A binder for this site on SicP, a chaperone from Shewanella, faces a mixed chemical problem. An exposed strand edge offers backbone hydrogen bonds, the sheet beside it is greasy with leucine and methionine, and the rim is polar and charged.

Target sequence: MNVHDQLLAQLGQALGLPLVFDANGQCLLMLDQKLMISIRYGDAQWTFYCMLAQKPQLTENHYWQTCLQLNLKLAEQGKGCICYEPQSDALLYLTFIPMPASSPLLSEFLGDLVDTYQALQSHVETEMTGTTSSINTINLSAGGQ

Starting 73-residue minibinder: NNSLRFFSQQMADGVYEVTFIYTDDDGDKSTKKFIIKLDEKEIDDDDATDEELYILKLIIYFLRILQRLSKNN

The two are predicted to dock like this:
Amino acid sequence: MNVHDQLLAQLGQALGLPLVFDANGQCLLMLDQKLMISIRYGDAQWTFYCMLAQKPQLTENHYWQTCLQLNLKLAEQGKGCICYEPQSDALLYLTFIPMPASSPLLSEFLGDLVDTYQALQSHVETEMTGTTSSINTINLSAGGQ
Amino acid sequence: NNSLRFFSQQMADGVYEVTFIYTDDDGDKSTKKFIIKLDEKEIDDDDATDEELYILKLIIYFLRILQRLSKNN
């Protein structure tokens, strides 16, 4: 059993989920009803792929400007980025943790990721309704709430 | 207030078992298991609720994205 499998099992124990990497080095889970997360390990890092939106209404420049403004804040904080995948017409949140990492560091990272993902998800949901601008404030610097 | 989590396990190339875990207001847990196949266009499961079918379709959609991204690396 390699170090990635051991670390994922420890994370799974903390979450109460039997997490296992598949043959492609990926593990898919959902937390808190809405947080779909895929974890992929590699030699230098674990990458986290988070589903933000499918089929966003991207005909308005407002949506792209908001995504780029959020990406500026994410980049300043080292918290990853919002990405658009055009073949599936999907918005994703991507971030990573460098390896090696301890189990406590990985758990803290996931907590921060969940908070950021929830904030981004709420902001994207507001923009897709088109009637009210974003949440009054997105707190991208706050750790685990 | 009820909560839902899931995790997936690969059964074969393109075939996943998804385990839904429900926790009710009293903290009691129950599970439902579904088999999804990425090469199929529709989910036909008589035991799935409308909400479960929606989530399973999102899972397939997400897994197809992830598979495509993996091939491009």

All structures and binding changes here are computed predictions, with nothing measured in the lab. The binder's first strand pairs with the target's edge around L28 and M30, while its helix lies across target M36, Y49 and M51. Each candidate mutates the baseline, the best design so far.

What does L69→Y do to binding?

Result: It is predicted to weaken binding greatly. On the binder's helix, leucine rests against target Y49, whereas tyrosine finds no lasting partner. The larger ring may not fit there, and L69 stays.

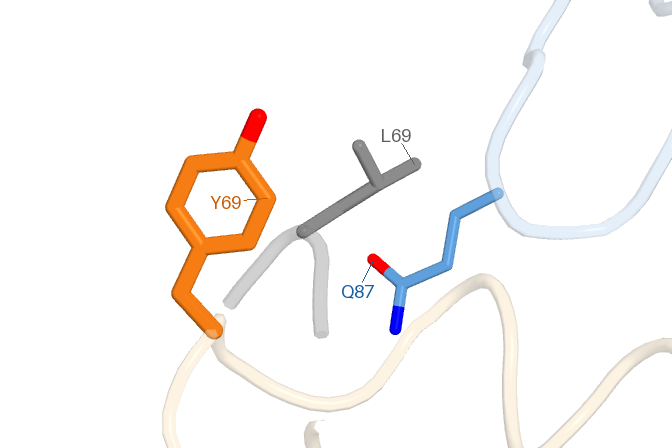
L69→Y is overlaid near target Q87, with the old side chain gray, the new one orange and the target blue. Here and below, any dashes link polar atoms that lie close in one sampled model; a bond that most other predictions lack is treated as absent in the text.

Before F7→L goes on an order sheet, does it hurt binding?

Result: Yes, predicted binding suffers badly. This first-strand position keeps target P18 and adds L17, but binder S8, Q10 and Y16 lose hydrogen bonds to target L28, A23 and D22. Leucine may shift the strand at their expense, and it is dropped.

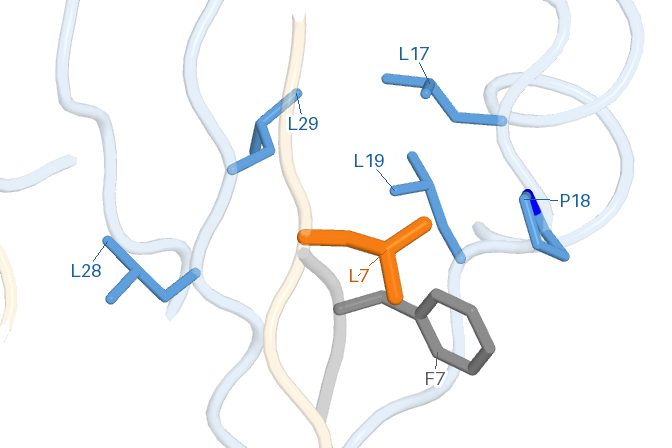
F7→L is shown beside target L17, P18 and L19.

Would you expect F6→M to help this binder engage the target?

Result: Yes, it is predicted to help. Methionine keeps the strand's backbone bond to target M30 and its packing on L28, L29 and M30, but leaves M36. Binder R5 and I55 gain target L17 and M30 respectively, although binder S8 loses a hydrogen bond. A flexible hydrophobic chain may settle here more easily than a rigid ring. M6 enters the baseline.

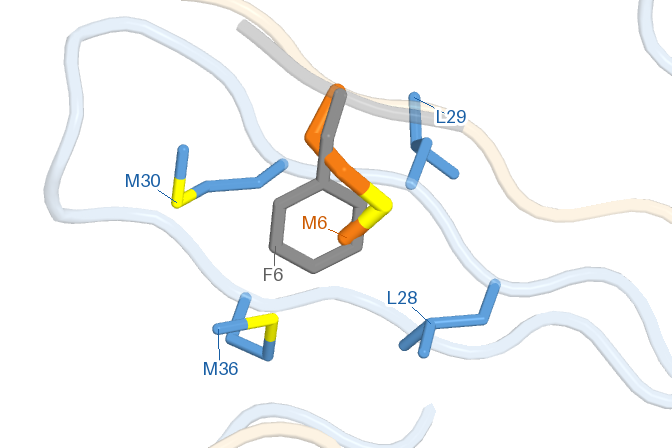
F6→M is shown with target L28, L29, M30 and M36.

What is the binding consequence of F7→V?

Result: None, as modelled. Valine touches target L17 and P18 just as leucine did, so those contacts cannot explain their different outcomes. Its branched shape may suit a strand better than leucine's. The baseline keeps F7.

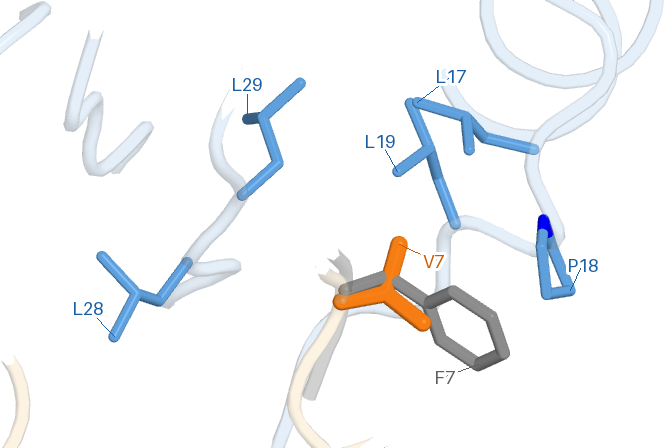
F7→V appears beside target L17, P18 and L19.

Is L4→M + M6→A + F7→H + L66→F predicted to be the better binder?

Result: No, predicted far worse. Binder positions 4 and 7 keep their partners, and F66 on the helix adds target Q26. Alanine at 6, however, cannot reach target L28 and L29. That gap is a plausible cost, though the mutations are not separated. None is kept.

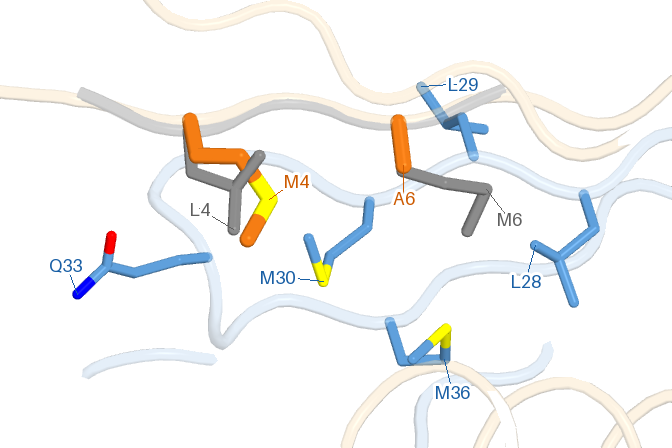
L4→M and M6→A are shown near target L28, M30 and Q33.

What does L4→I do to binding?

Result: Nothing notable; predicted binding holds steady. Isoleucine, similarly greasy, covers target M30 and Q33 and preserves the strand pairing. L4 remains.

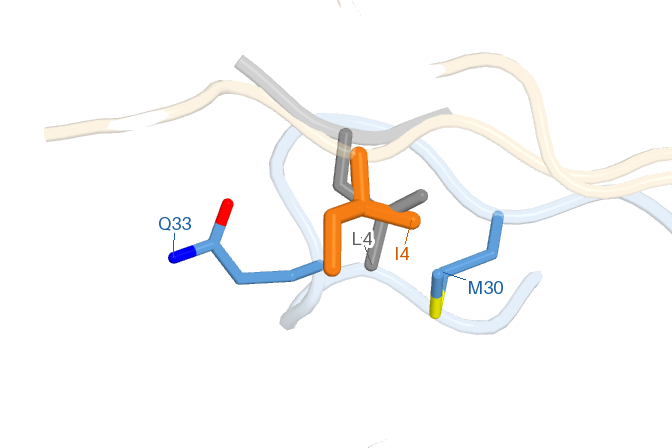
L4→I sits beside target M30 and Q33.

Would ordering S3→R mean giving up some binding?

Result: No, it is essentially neutral in the prediction. Neither residue holds a target contact from this end of the binder's first strand, and S3 stays.

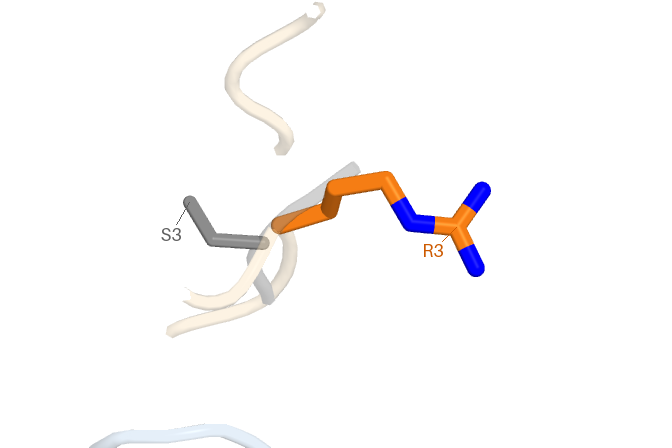
S3→R is shown with no target residue close enough to draw.

Would you expect L4→N + E51→H + F62→V + I65→V to help engagement?

Result: No, it is expected to hinder engagement severely. Binder F62 spreads across the target's sheet, and valine gives up target I37, S38, Y49 and C50. Binder N4 loses packing on target M30 and Q33, while binder H51 loses the hydrogen bond to Q33. Reduced hydrophobic burial probably contributes, and the set is discarded.

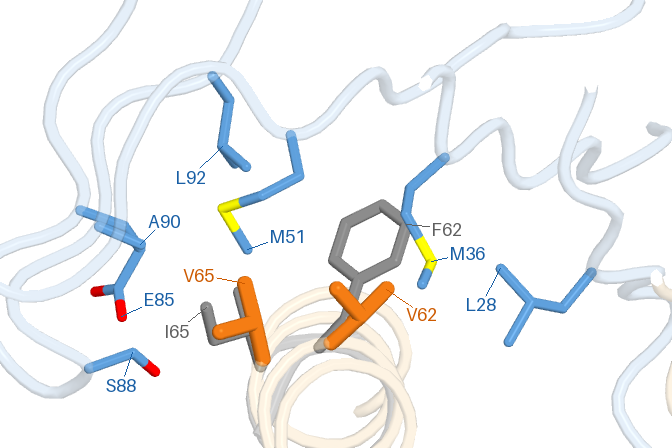
F62→V and I65→V appear with target L28, M36, M51 and S88.

What verdict describes the effect of Q9→N on binding?

Result: None, by prediction. On the binder's strand, glutamine only grazes target P18 and V20, and asparagine brushes V20 alone, so little seems at stake. Q9 is retained.

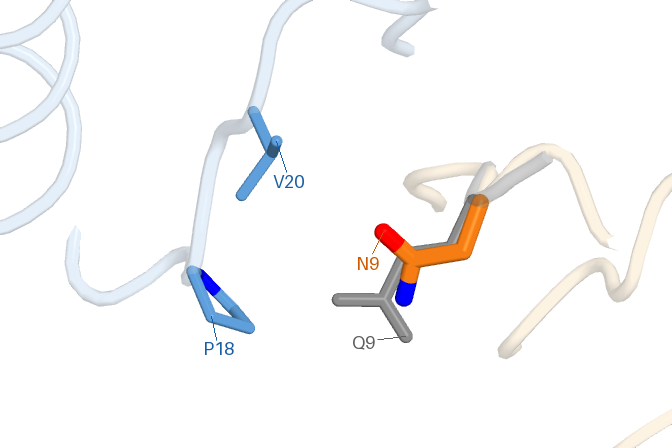
Q9→N is shown near target P18 and V20.

Is E51→Y + I55→Y + L58→I + I59→Y predicted to bind better?

Result: No, predicted worse. On the helix, Y55 and Y59 gain hydrogen bonds to the target's backbone, but Y51 loses its bond to target Q33 and I58 leaves target M51. Binder M6 also slips off target L28 and L29, suggesting that the added rings crowd the neighboring strand. The baseline stands.

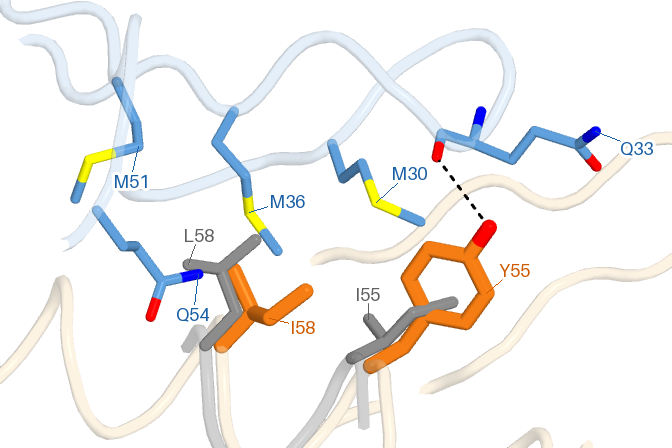
I55→Y and L58→I appear with target M30, Q33, M36 and M51.

What does L4→Q + M6→F + S8→A + I65→V do to binding?

Result: It sharply weakens predicted binding. Binder F6 regains target M36, and A8 and V65 add packing, but Q4 loses its backbone pairing with target D32 and Q33. Fraying that strand end while undoing the helpful methionine may outweigh the gains. Nothing carries forward.

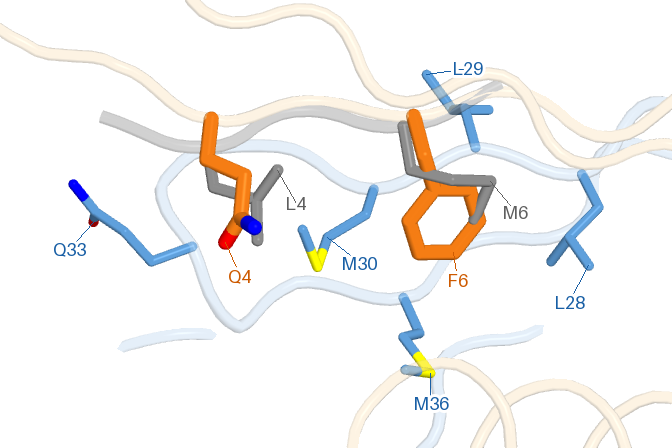
M6→F and L4→Q are shown with target L28, M30, Q33 and M36.

Before F7→I + Q10→K + L58→E + S70→W is ordered, does it hurt binding?

Result: Yes, modelled binding suffers. Binder I7 adds target L17 and W70 leans on target R40, but K10 loses the hydrogen bond to target A23. Binder E58 leaves target M51 and Q54 and places a charge against greasy M36, a likely penalty. The baseline is unchanged.

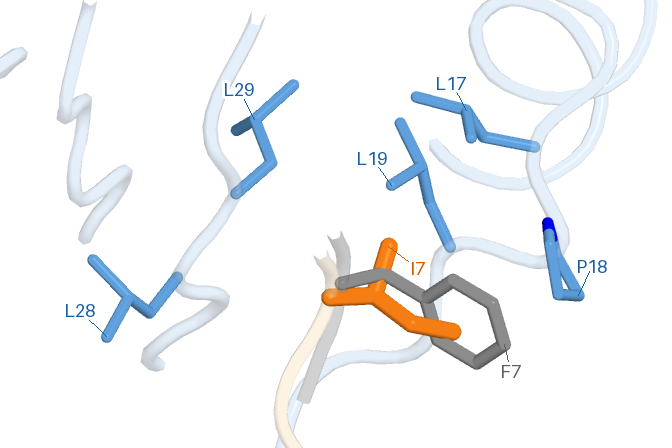
F7→I is drawn beside target L17, P18 and L19.

Would you expect K29→Q to help engagement?

Result: No, predicted engagement seems unaffected. Neither side chain makes a steady target contact from the binder's third strand, so the charge appears dispensable. K29 stays.

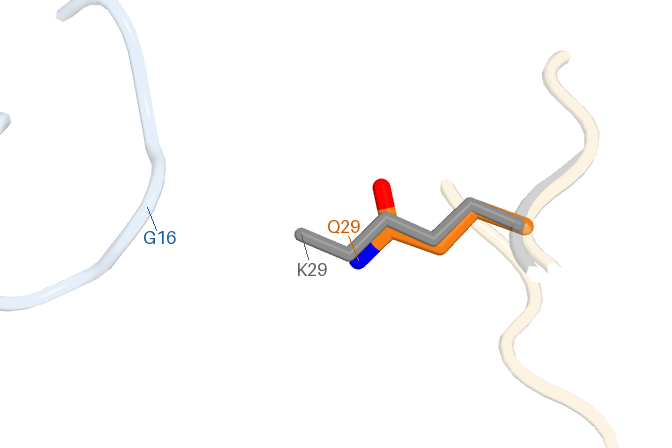
K29→Q is shown near target G16.

What change in binding follows Y16→K?

Result: None, as computed. On the binder's second strand, a hydrogen bond to target D22 becomes a salt bridge, apparently an even trade. The baseline keeps Y16.

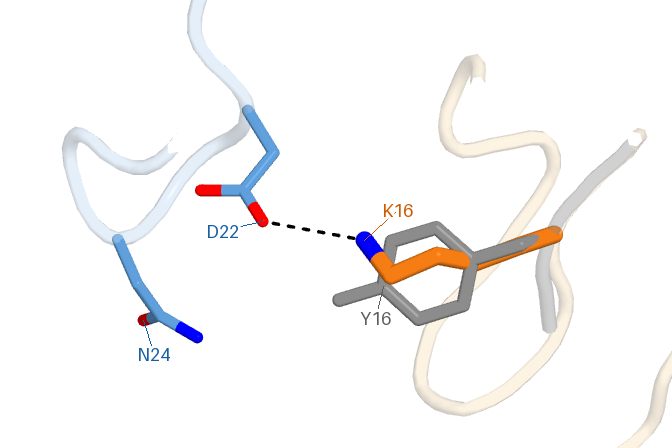
Y16→K appears with target D22 and N24.

Is R5→D + F7→V + Y61→F + S70→W predicted to be the better binder?

Result: Yes, predicted better. Where serine hardly reached the target from the helix end, W70 lies against target Q26, R40 and Y49 and hydrogen bonds to Y49. Binder D5 trades a hydrogen bond with target L15's backbone for one with D32's, and V7 adds target L17. Binder F61 keeps the ring's packing but sheds hydrogen bonds to target S88 and D89.

Tryptophan's broad surface is a tempting explanation, especially as V7 alone was neutral. But W70 also appeared in a losing candidate and is never tested alone. All four mutations join the baseline.

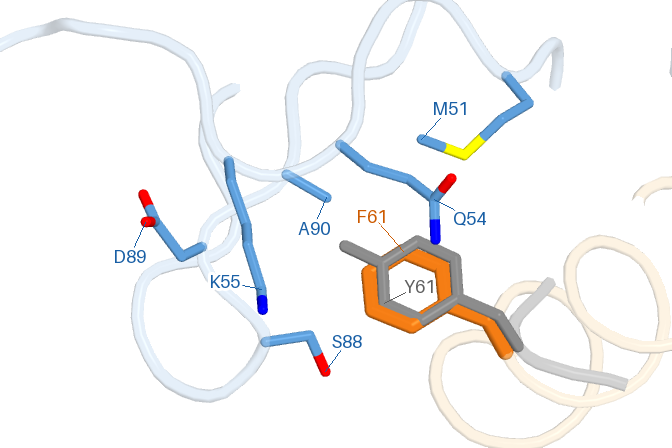
Y61→F is shown among target M51, Q54, S88, D89 and A90.

What does D5→S + V7→E + K29→R + F61→Y do to binding?

Result: It weakens predicted binding. Binder Y61 recovers its hydrogen bonds and R29 gains one to target G16. Meanwhile, binder S5 loses the bond to target D32, and both S5 and E7 lose packing on target L17. A looser strand, with a charge beside nonpolar residues, may be the cost. The set is dropped.

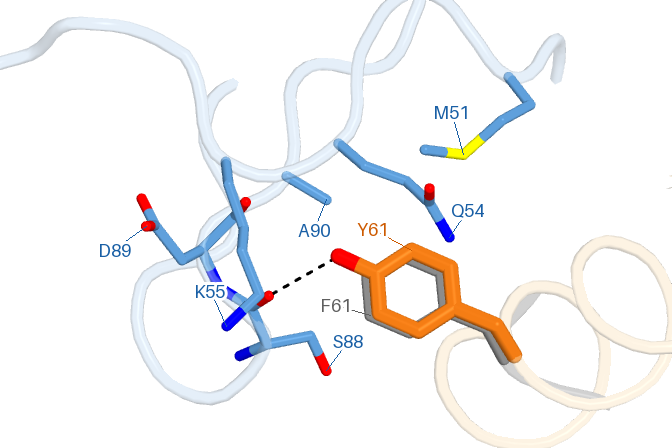
F61→Y is shown among target M51, Q54, S88 and D89.

Would ordering Q10→R + Y16→N + R68→E + L69→V mean weaker binding?

Result: Yes, binding is predicted to suffer. On the helix, R68's salt bridge with target E85 gives way to neighboring negative charges, and its hydrogen bonds to target Q87 and S88 vanish. Binder R10 loses the bond to target A23, and N16 lets go of target D22. Repulsion and lost polar contacts could both contribute, and none of these mutations is kept.

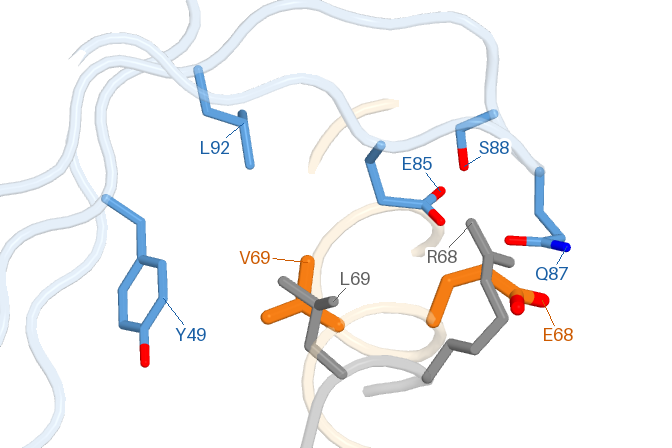
R68→E and L69→V appear with target Y49, E85, Q87 and S88.

The best design overall carries R5→D + F6→M + F7→V + Y61→F + S70→W. It is predicted to bind better than the start, with a confidently modelled interface.

Final sequence: NNSLDMVSQQMADGVYEVTFIYTDDDGDKSTKKFIIKLDEKEIDDDDATDEELYILKLIIFFLRILQRLWKNN

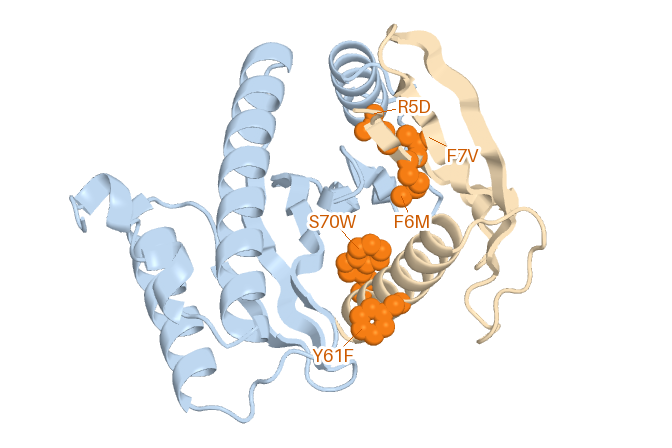
The final complex shows the target in pale blue, the binder in pale orange and the mutated side chains as orange spheres.

The predictions favor a binder strand paired through positions 4, 6 and 8 with the target's edge from L28 to Q33. Leucine or isoleucine suits binder position 4, and methionine at 6 is the only gain isolated on its own. Position 7 accepts phenylalanine or valine, but leucine fares badly.

On the binder's helix, they favor hydrophobic side chains at 55, 58 and 59, aromatic rings at 61 and 62, and, in combination, tryptophan at 70. At the rim, the best design offers Q10 and Y16 to target D22, with lysine comparable at 16, and R68 to target E85. The swaps tried at binder positions 3, 9 and 29 matter little.

Tyrosine at binder position 69 is strongly disfavored. With less certainty, since the mutations came in groups, the predictions also argue against shrinking 6 or 62, polar residues at 4, clustered tyrosines at 51, 55 and 59, and glutamate at 7, 58 or 68.